# Nanobody substitutions against an Indibacter alkaliphilus AAA+ protein

Target, an AAA+ superfamily protein or possibly one domain of it: MKIHFARGAVFENLILTEILKNELNQGQKPNVYYWRDNHQNVVDIIQEKNSKLIAYEIKSSETYHLDFLKGLKYIKKLAPDTTLKLIYAGELYQEREGIQIRNWKNLE

Starting binder, a 116-residue nanobody: QVQLVESGGGLVQPRGSLRLSCAASGFTWSLLGMSWYRQAPGKEREMVSTISSNSKYINYSDSVKGRFTISRDNAKNTVYLHMNSLKPEDTAVYYCNAPFPYNMPWGQGTQVTVSS

The two are predicted to dock like this:
């Protein structure tokens, strides 16, 4: 896995570490793909689990913005069976338009 | 290992037709949308067409709309591009991949050359 470069890389590493810990604690092999596009992509991590995909968009902001969902909405159109999660530093815990919004301390 | 292999390119006269194939392996590609891209010499790679995992959403760039048809066979992990009414400006190396943001590795592509 290669980290290309990004603002908030420390926060992303925390999220990746948490995902890996959860898989290992469940006795499972982590099938995690760390994808970072230094241009316009909004999805940071792809995980394959139980023949399904989980896409994680990670924002270090404590303030939620509607623009945060743009990339995940595109994935929802192209790959409707993908579980979609926005992970950020604020406290919202809800689902909007099929996208799960979570604090980084509570990925479930 | 993730791998994409494009084939079906060649030299064709204007108004000719070609069928490109994209064999995908090393991942459960049926879960993803897939796109065809092309890159002409000295130009940036550009999207040509996109198809969703369930084939219910399909998009084409304006330059190929009405002439090209994208399709997929998920049982074979294969994506196709049927190219009709070819023009010299369609000359390029053609690549398949998942659309961003998946950022999967690229294949070698397949050369399409439309002679005048």

The site spans target helix residues I75, K77 and L78, strand residues including Y33, I46, E48 and L53, and loop residues including W35, A79 and P80. Initially, the binder's CDR1 lies against the strands and reaches L78, CDR2 covers K77 to P80, and CDR3 touches L78 and W35.

All structures and binding effects here are computed, not measured. Numbering is sequential along each chain rather than by an antibody scheme. Each step modifies the baseline, the best binder so far.

## P101Y/Y102I

In CDR3, P101 grazes target W35 and V42, and Y102 grazes W35. With both substitutions, predicted binding is essentially unchanged. I102 packs against target W35 while Y101 only brushes it, and the baseline stays.

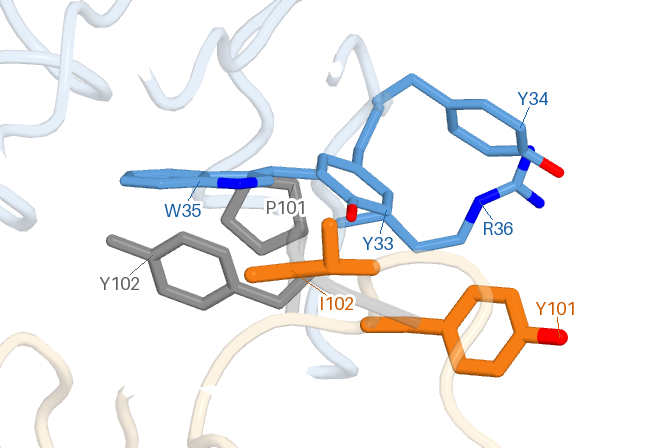
P101Y/Y102I near target Y33 and W35, with old side chains gray (overlaid on the new pose), new ones orange and target residues blue. Throughout, dashed lines are the polar contacts of just the one model drawn; some don't hold up in repeat predictions, and the text doesn't count them.

## P101W

The same lightly engaged proline now becomes tryptophan. The modelled interface is about as good as before. W101 lies against target Y33 and W35, but this added aromatic contact is not enough to displace the baseline.

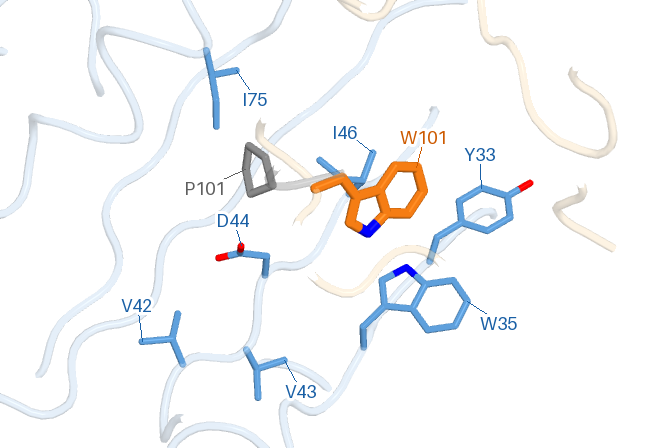
P101W with target Y33, W35 and V42.

## G33A/P101E

Binder G33, in CDR1, forms a backbone hydrogen bond with target L78, while P101 skims W35 and V42. Predicted binding is sharply reduced, and the pair is discarded. The variant cannot be placed reliably, so contacts offer no explanation. A charge near nonpolar surface could be costly, but neither substitution is isolated.

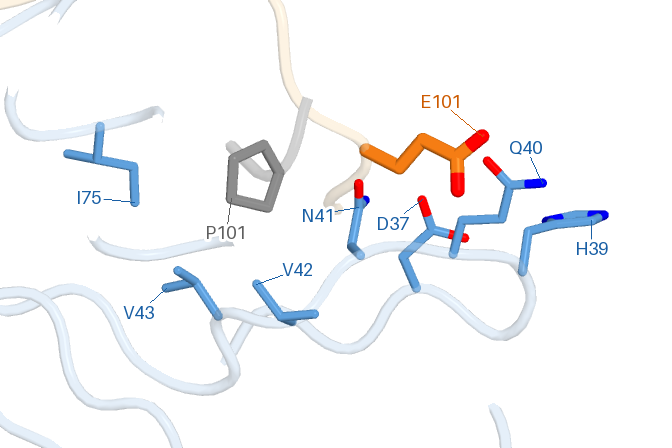
P101E near target N41 and V42, with the variant overlaid on the earlier pose.

## F100I

F100 in CDR3 makes only marginal contact with target Y74. Isoleucine improves predicted binding and enters the baseline. It packs against target Y74 and I75, suggesting that a compact, branched side chain fits this hydrophobic helix face better than a flat ring.

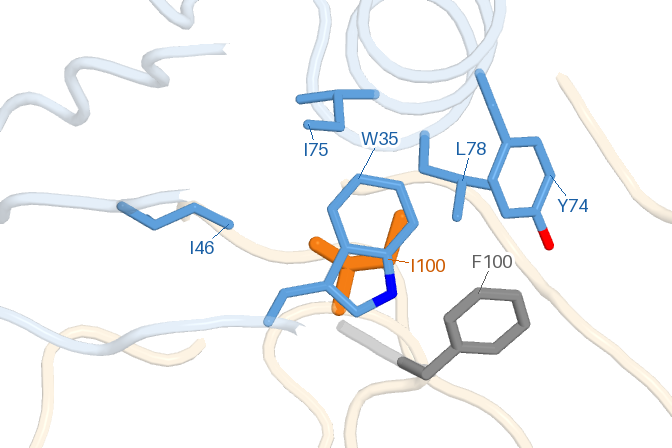
F100I among target I46, Y74, I75 and L78, with the old binder overlaid on the new pose.

## L32W/P101W

L32 in CDR1 rests on target L53, and P101 now contacts target I46. The modelled interface improves, and both tryptophans are carried forward. W32 spans target Y33, I46 and L53, and W101 also meets Y33, which binder F27 no longer touches. Broader coverage of these nonpolar strand residues probably helps, though this step cannot apportion the gain.

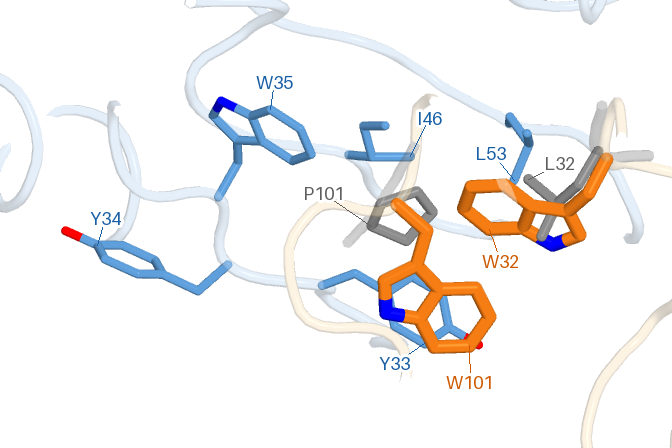
L32W/P101W with target Y33, I46 and L53.

## S53G

Binder S53, in CDR2, is hydrogen-bonded backbone to backbone with target L78. Glycine reduces predicted binding and is not kept. The bond disappears, as does the packing of binder I100 against L78. Glycine's flexibility may make the bonding conformation harder to hold.

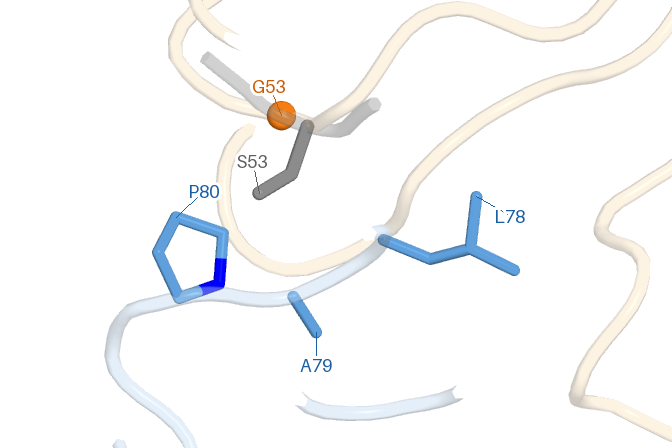
S53G beside target L78, A79 and P80.

## Y57N

The CDR2 residue Y57 lies across target K77 and L78. Asparagine leaves predicted binding about the same, so tyrosine remains. N57 hydrogen-bonds to the K77 backbone, and binder Y102 gains contact with target R36, perhaps offsetting the lost ring.

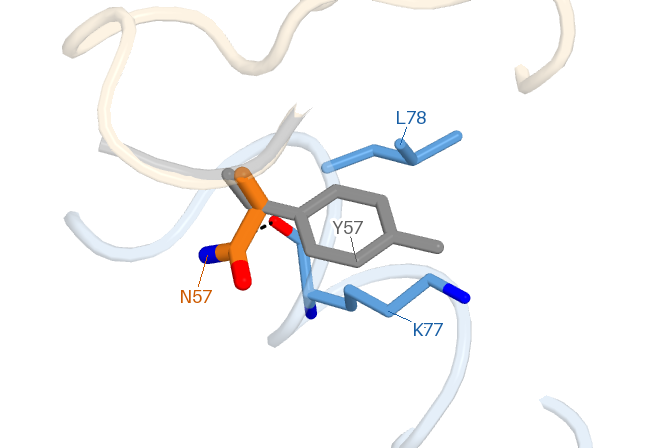
Y57N with target K77 and L78.

## Y57E/W101G

These substitutions replace the rings covering target K77 and L78 (Y57) and target Y33 (W101). The modelled interface deteriorates severely, leaving the baseline in place. E57 hardly reaches K77 despite their opposite charges, and G101 only brushes target W35 and V42. Losing packing in two places is a plausible cause, although their shares are unknown.

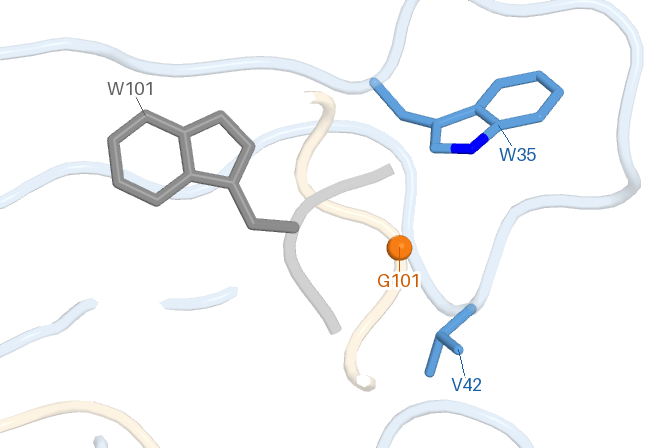
W101G near target W35 and V42, with the old binder overlaid on the new pose.

## S53I

Isoleucine replaces the serine whose backbone bonds to target L78. Predicted binding is greatly reduced, and serine stays. I53 keeps the bond and contacts target A79 and P80, but the pose shifts: binder N54 leaves P80, and P99 and I100 leave L78. The side chain may be too bulky to sit here without displacing the nanobody.

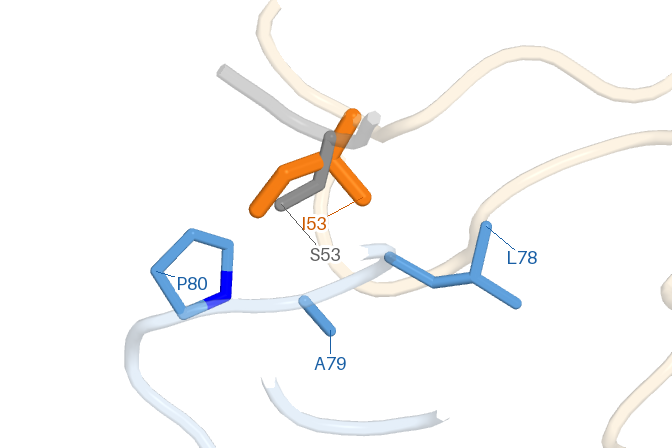
S53I against target L78, A79 and P80.

## S52A/P99F

Binder S52 in CDR2 and P99 in CDR3 both press against target L78. Together the substitutions reduce predicted binding and are dropped. Both new residues still contact L78, F99 adds target Y74, and Y102 gains target R36, but I100 loses L78. The phenylalanine may crowd its neighbour or remove useful proline rigidity, though alanine could also contribute.

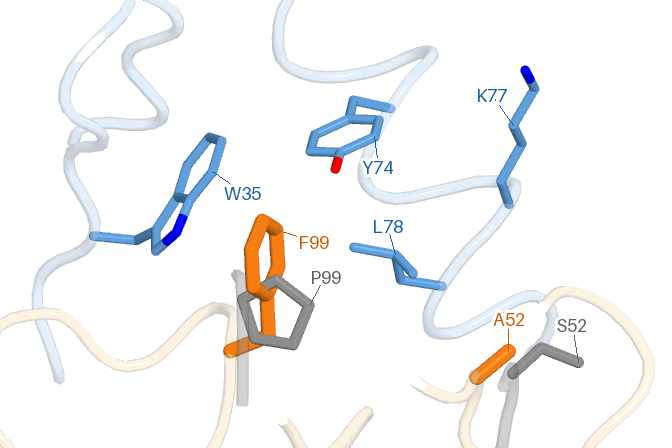
S52A/P99F with target Y74, K77 and L78.

## S53A/Y102V

Binder S53 holds its backbone bond to target L78, and Y102 sits on target W35. Predicted binding shows little change, and the baseline stands. A53 preserves the bond, suggesting that the serine hydroxyl is dispensable, while V102 contacts target Y34.

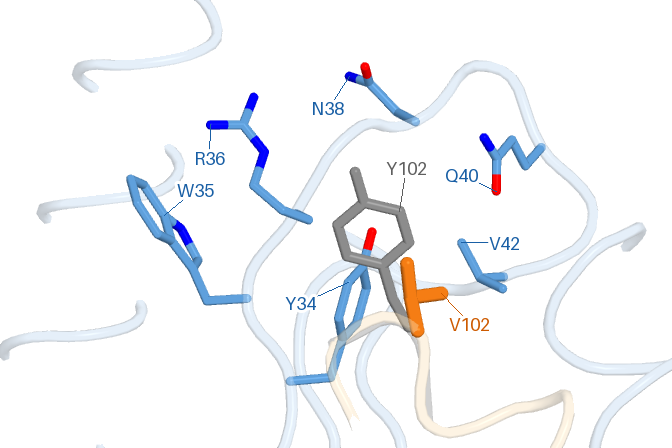
Y102V near target Y34, W35 and R36.

## G33P/S53T

Binder G33 now only grazes target L78, while S53 remains bonded to its backbone. Predicted binding is improved, and both substitutions join the baseline. P33 packs against L78, and T53 keeps the bond while reaching target A79. Proline may stiffen CDR1 and threonine may fill a small space, but neither is tested alone. N54 loses its packing on target P80, and P99 and I100 theirs on L78, so those same losses cannot by themselves explain the S53I result.

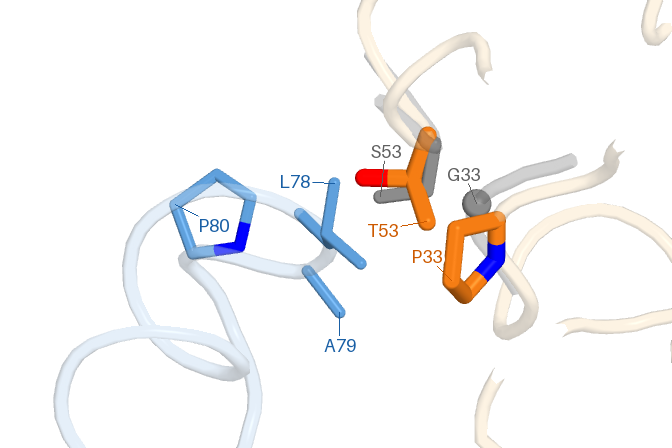
G33P/S53T with target L78, A79 and P80.

## W32L

W32, which covers target Y33, I46 and L53, reverts to leucine. The modelled interface deteriorates, so tryptophan is retained. L32 reaches only L53, and new contacts from binder F27 to target Y33, E48 and L53 do not compensate. This single substitution supports a contribution from W32 itself, probably through its broad ring.

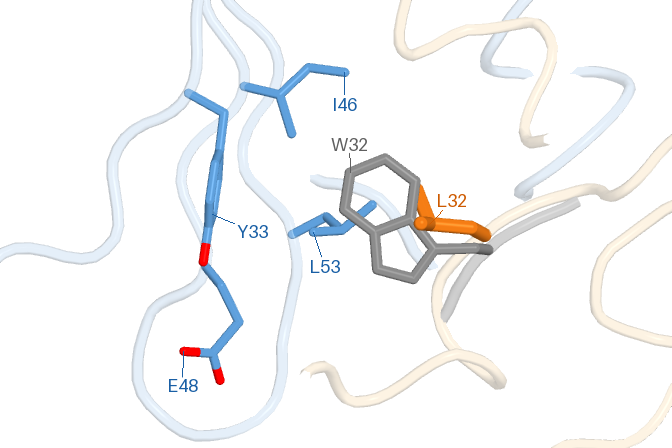
W32L with target Y33, I46 and L53.

## N54D/Y57Q

In CDR2, N54 now skims target P80, and Y57 covers K77 and L78. Predicted binding is effectively unchanged, as is the baseline. D54 remains peripheral and Q57 contacts only K77, again suggesting that the tyrosine ring is replaceable.

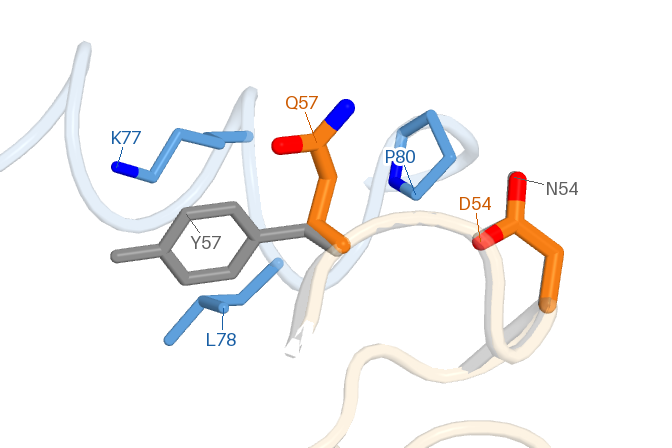
N54D/Y57Q near target K77, L78 and P80.

## T28S/N54D

T28 in CDR1 hydrogen-bonds to target E48, while N54 has little contact with P80. The modelled interface neither improves nor deteriorates appreciably, and the pair is not adopted. S28 keeps the bond, presumably through its hydroxyl, and D54 still only grazes P80.

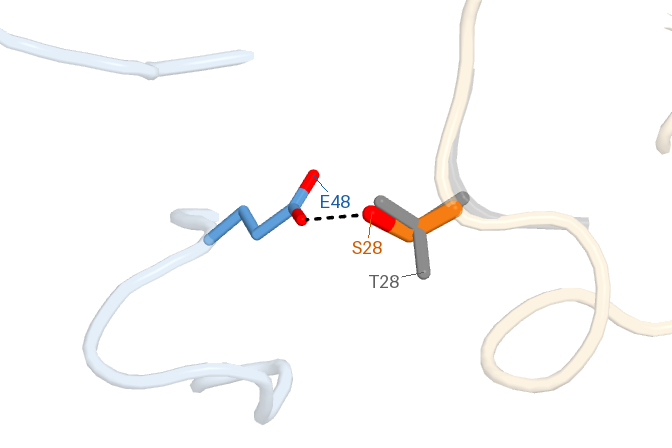
T28S with target E48.

## T28S/Y57Q

This pairing alters the hydrogen-bond partner of target E48 and the ring over target K77 and L78. Predicted binding stays level, and the baseline is kept. S28 bonds to E48, Q57 rests on K77, and binder Y102 picks up target Y34, so most of the local contact appears preserved.

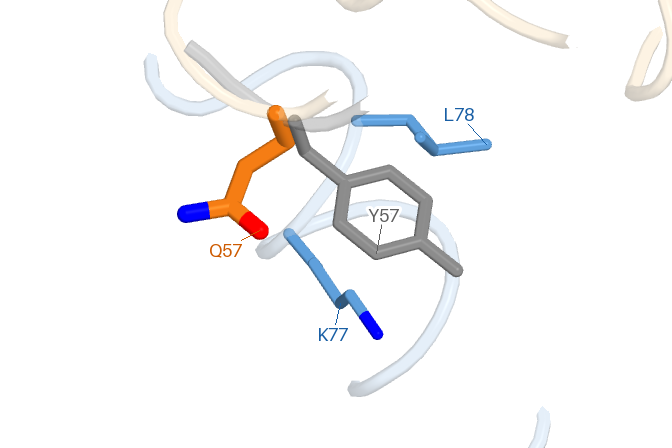
Y57Q beside target K77 and L78.

## S52G/N54D

Binder S52 packs against target L78, and N54 lies at the fringe of P80. There is no clear change in predicted binding, and the baseline holds. G52 and D54 make only faint contact, and binder T50 loses L78. This tolerance points tentatively to P99F as the problem in S52A/P99F.

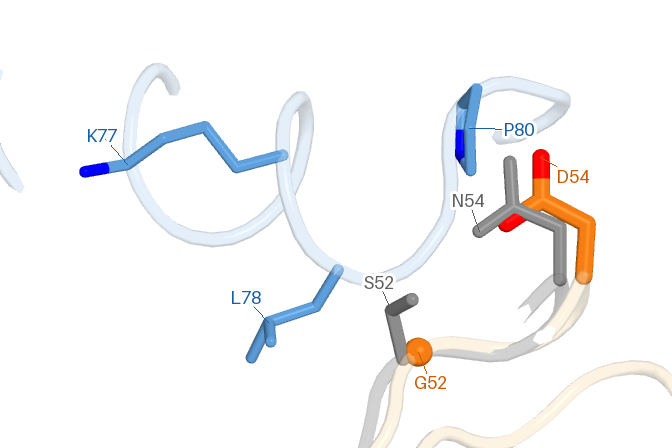
S52G/N54D near target K77, L78 and P80.

## Final design

The best design carries L32W/G33P/S53T/F100I/P101W. Its predicted binding is greatly improved over the start, with moderate confidence in the modelled interface.

Final binder: QVQLVESGGGLVQPRGSLRLSCAASGFTWSLWPMSWYRQAPGKEREMVSTISTNSKYINYSDSVKGRFTISRDNAKNTVYLHMNSLKPEDTAVYYCNAPIWYNMPWGQGTQVTVSS

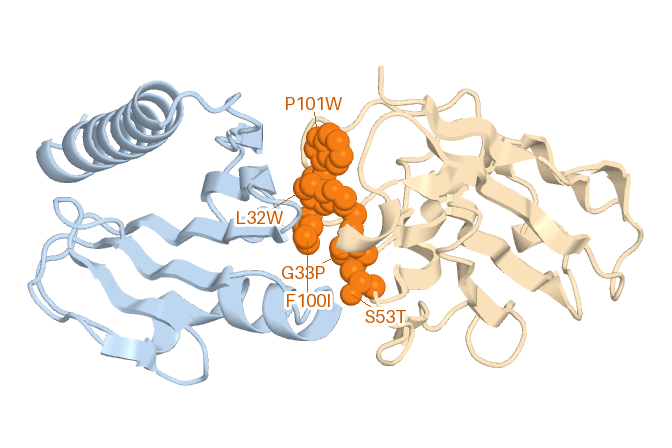
The final complex, with the target pale blue, the binder pale orange and side chains differing from the start as orange spheres.

## What the target favors

The predictions favor nonpolar coverage of two neighbouring patches. On the strands, target Y33, I46 and L53 suit a large aromatic at binder position 32. W101 also contacts Y33, although its own benefit is unproven. Position 100 favors isoleucine over phenylalanine and finally sits against target I46 and I75.

On the helix, target L78 is surrounded by binder P33, T50, S52 and Y57, and bonds to the backbone of position 53. That position suits a small side chain: serine and alanine appear comparable, and threonine is favored together with P33. Positions 28, 52, 54, 57 and 102 tolerate some variation, with both residues tried at 28 bonding to target E48.

The predictions disfavor glycine or isoleucine at binder position 53 and leucine at 32. G33A/P101E, Y57E/W101G and S52A/P99F are also best avoided, although that evidence applies to the pairs. Extra contacts alone do not ensure better predicted binding, particularly when a bulky side chain shifts the pose.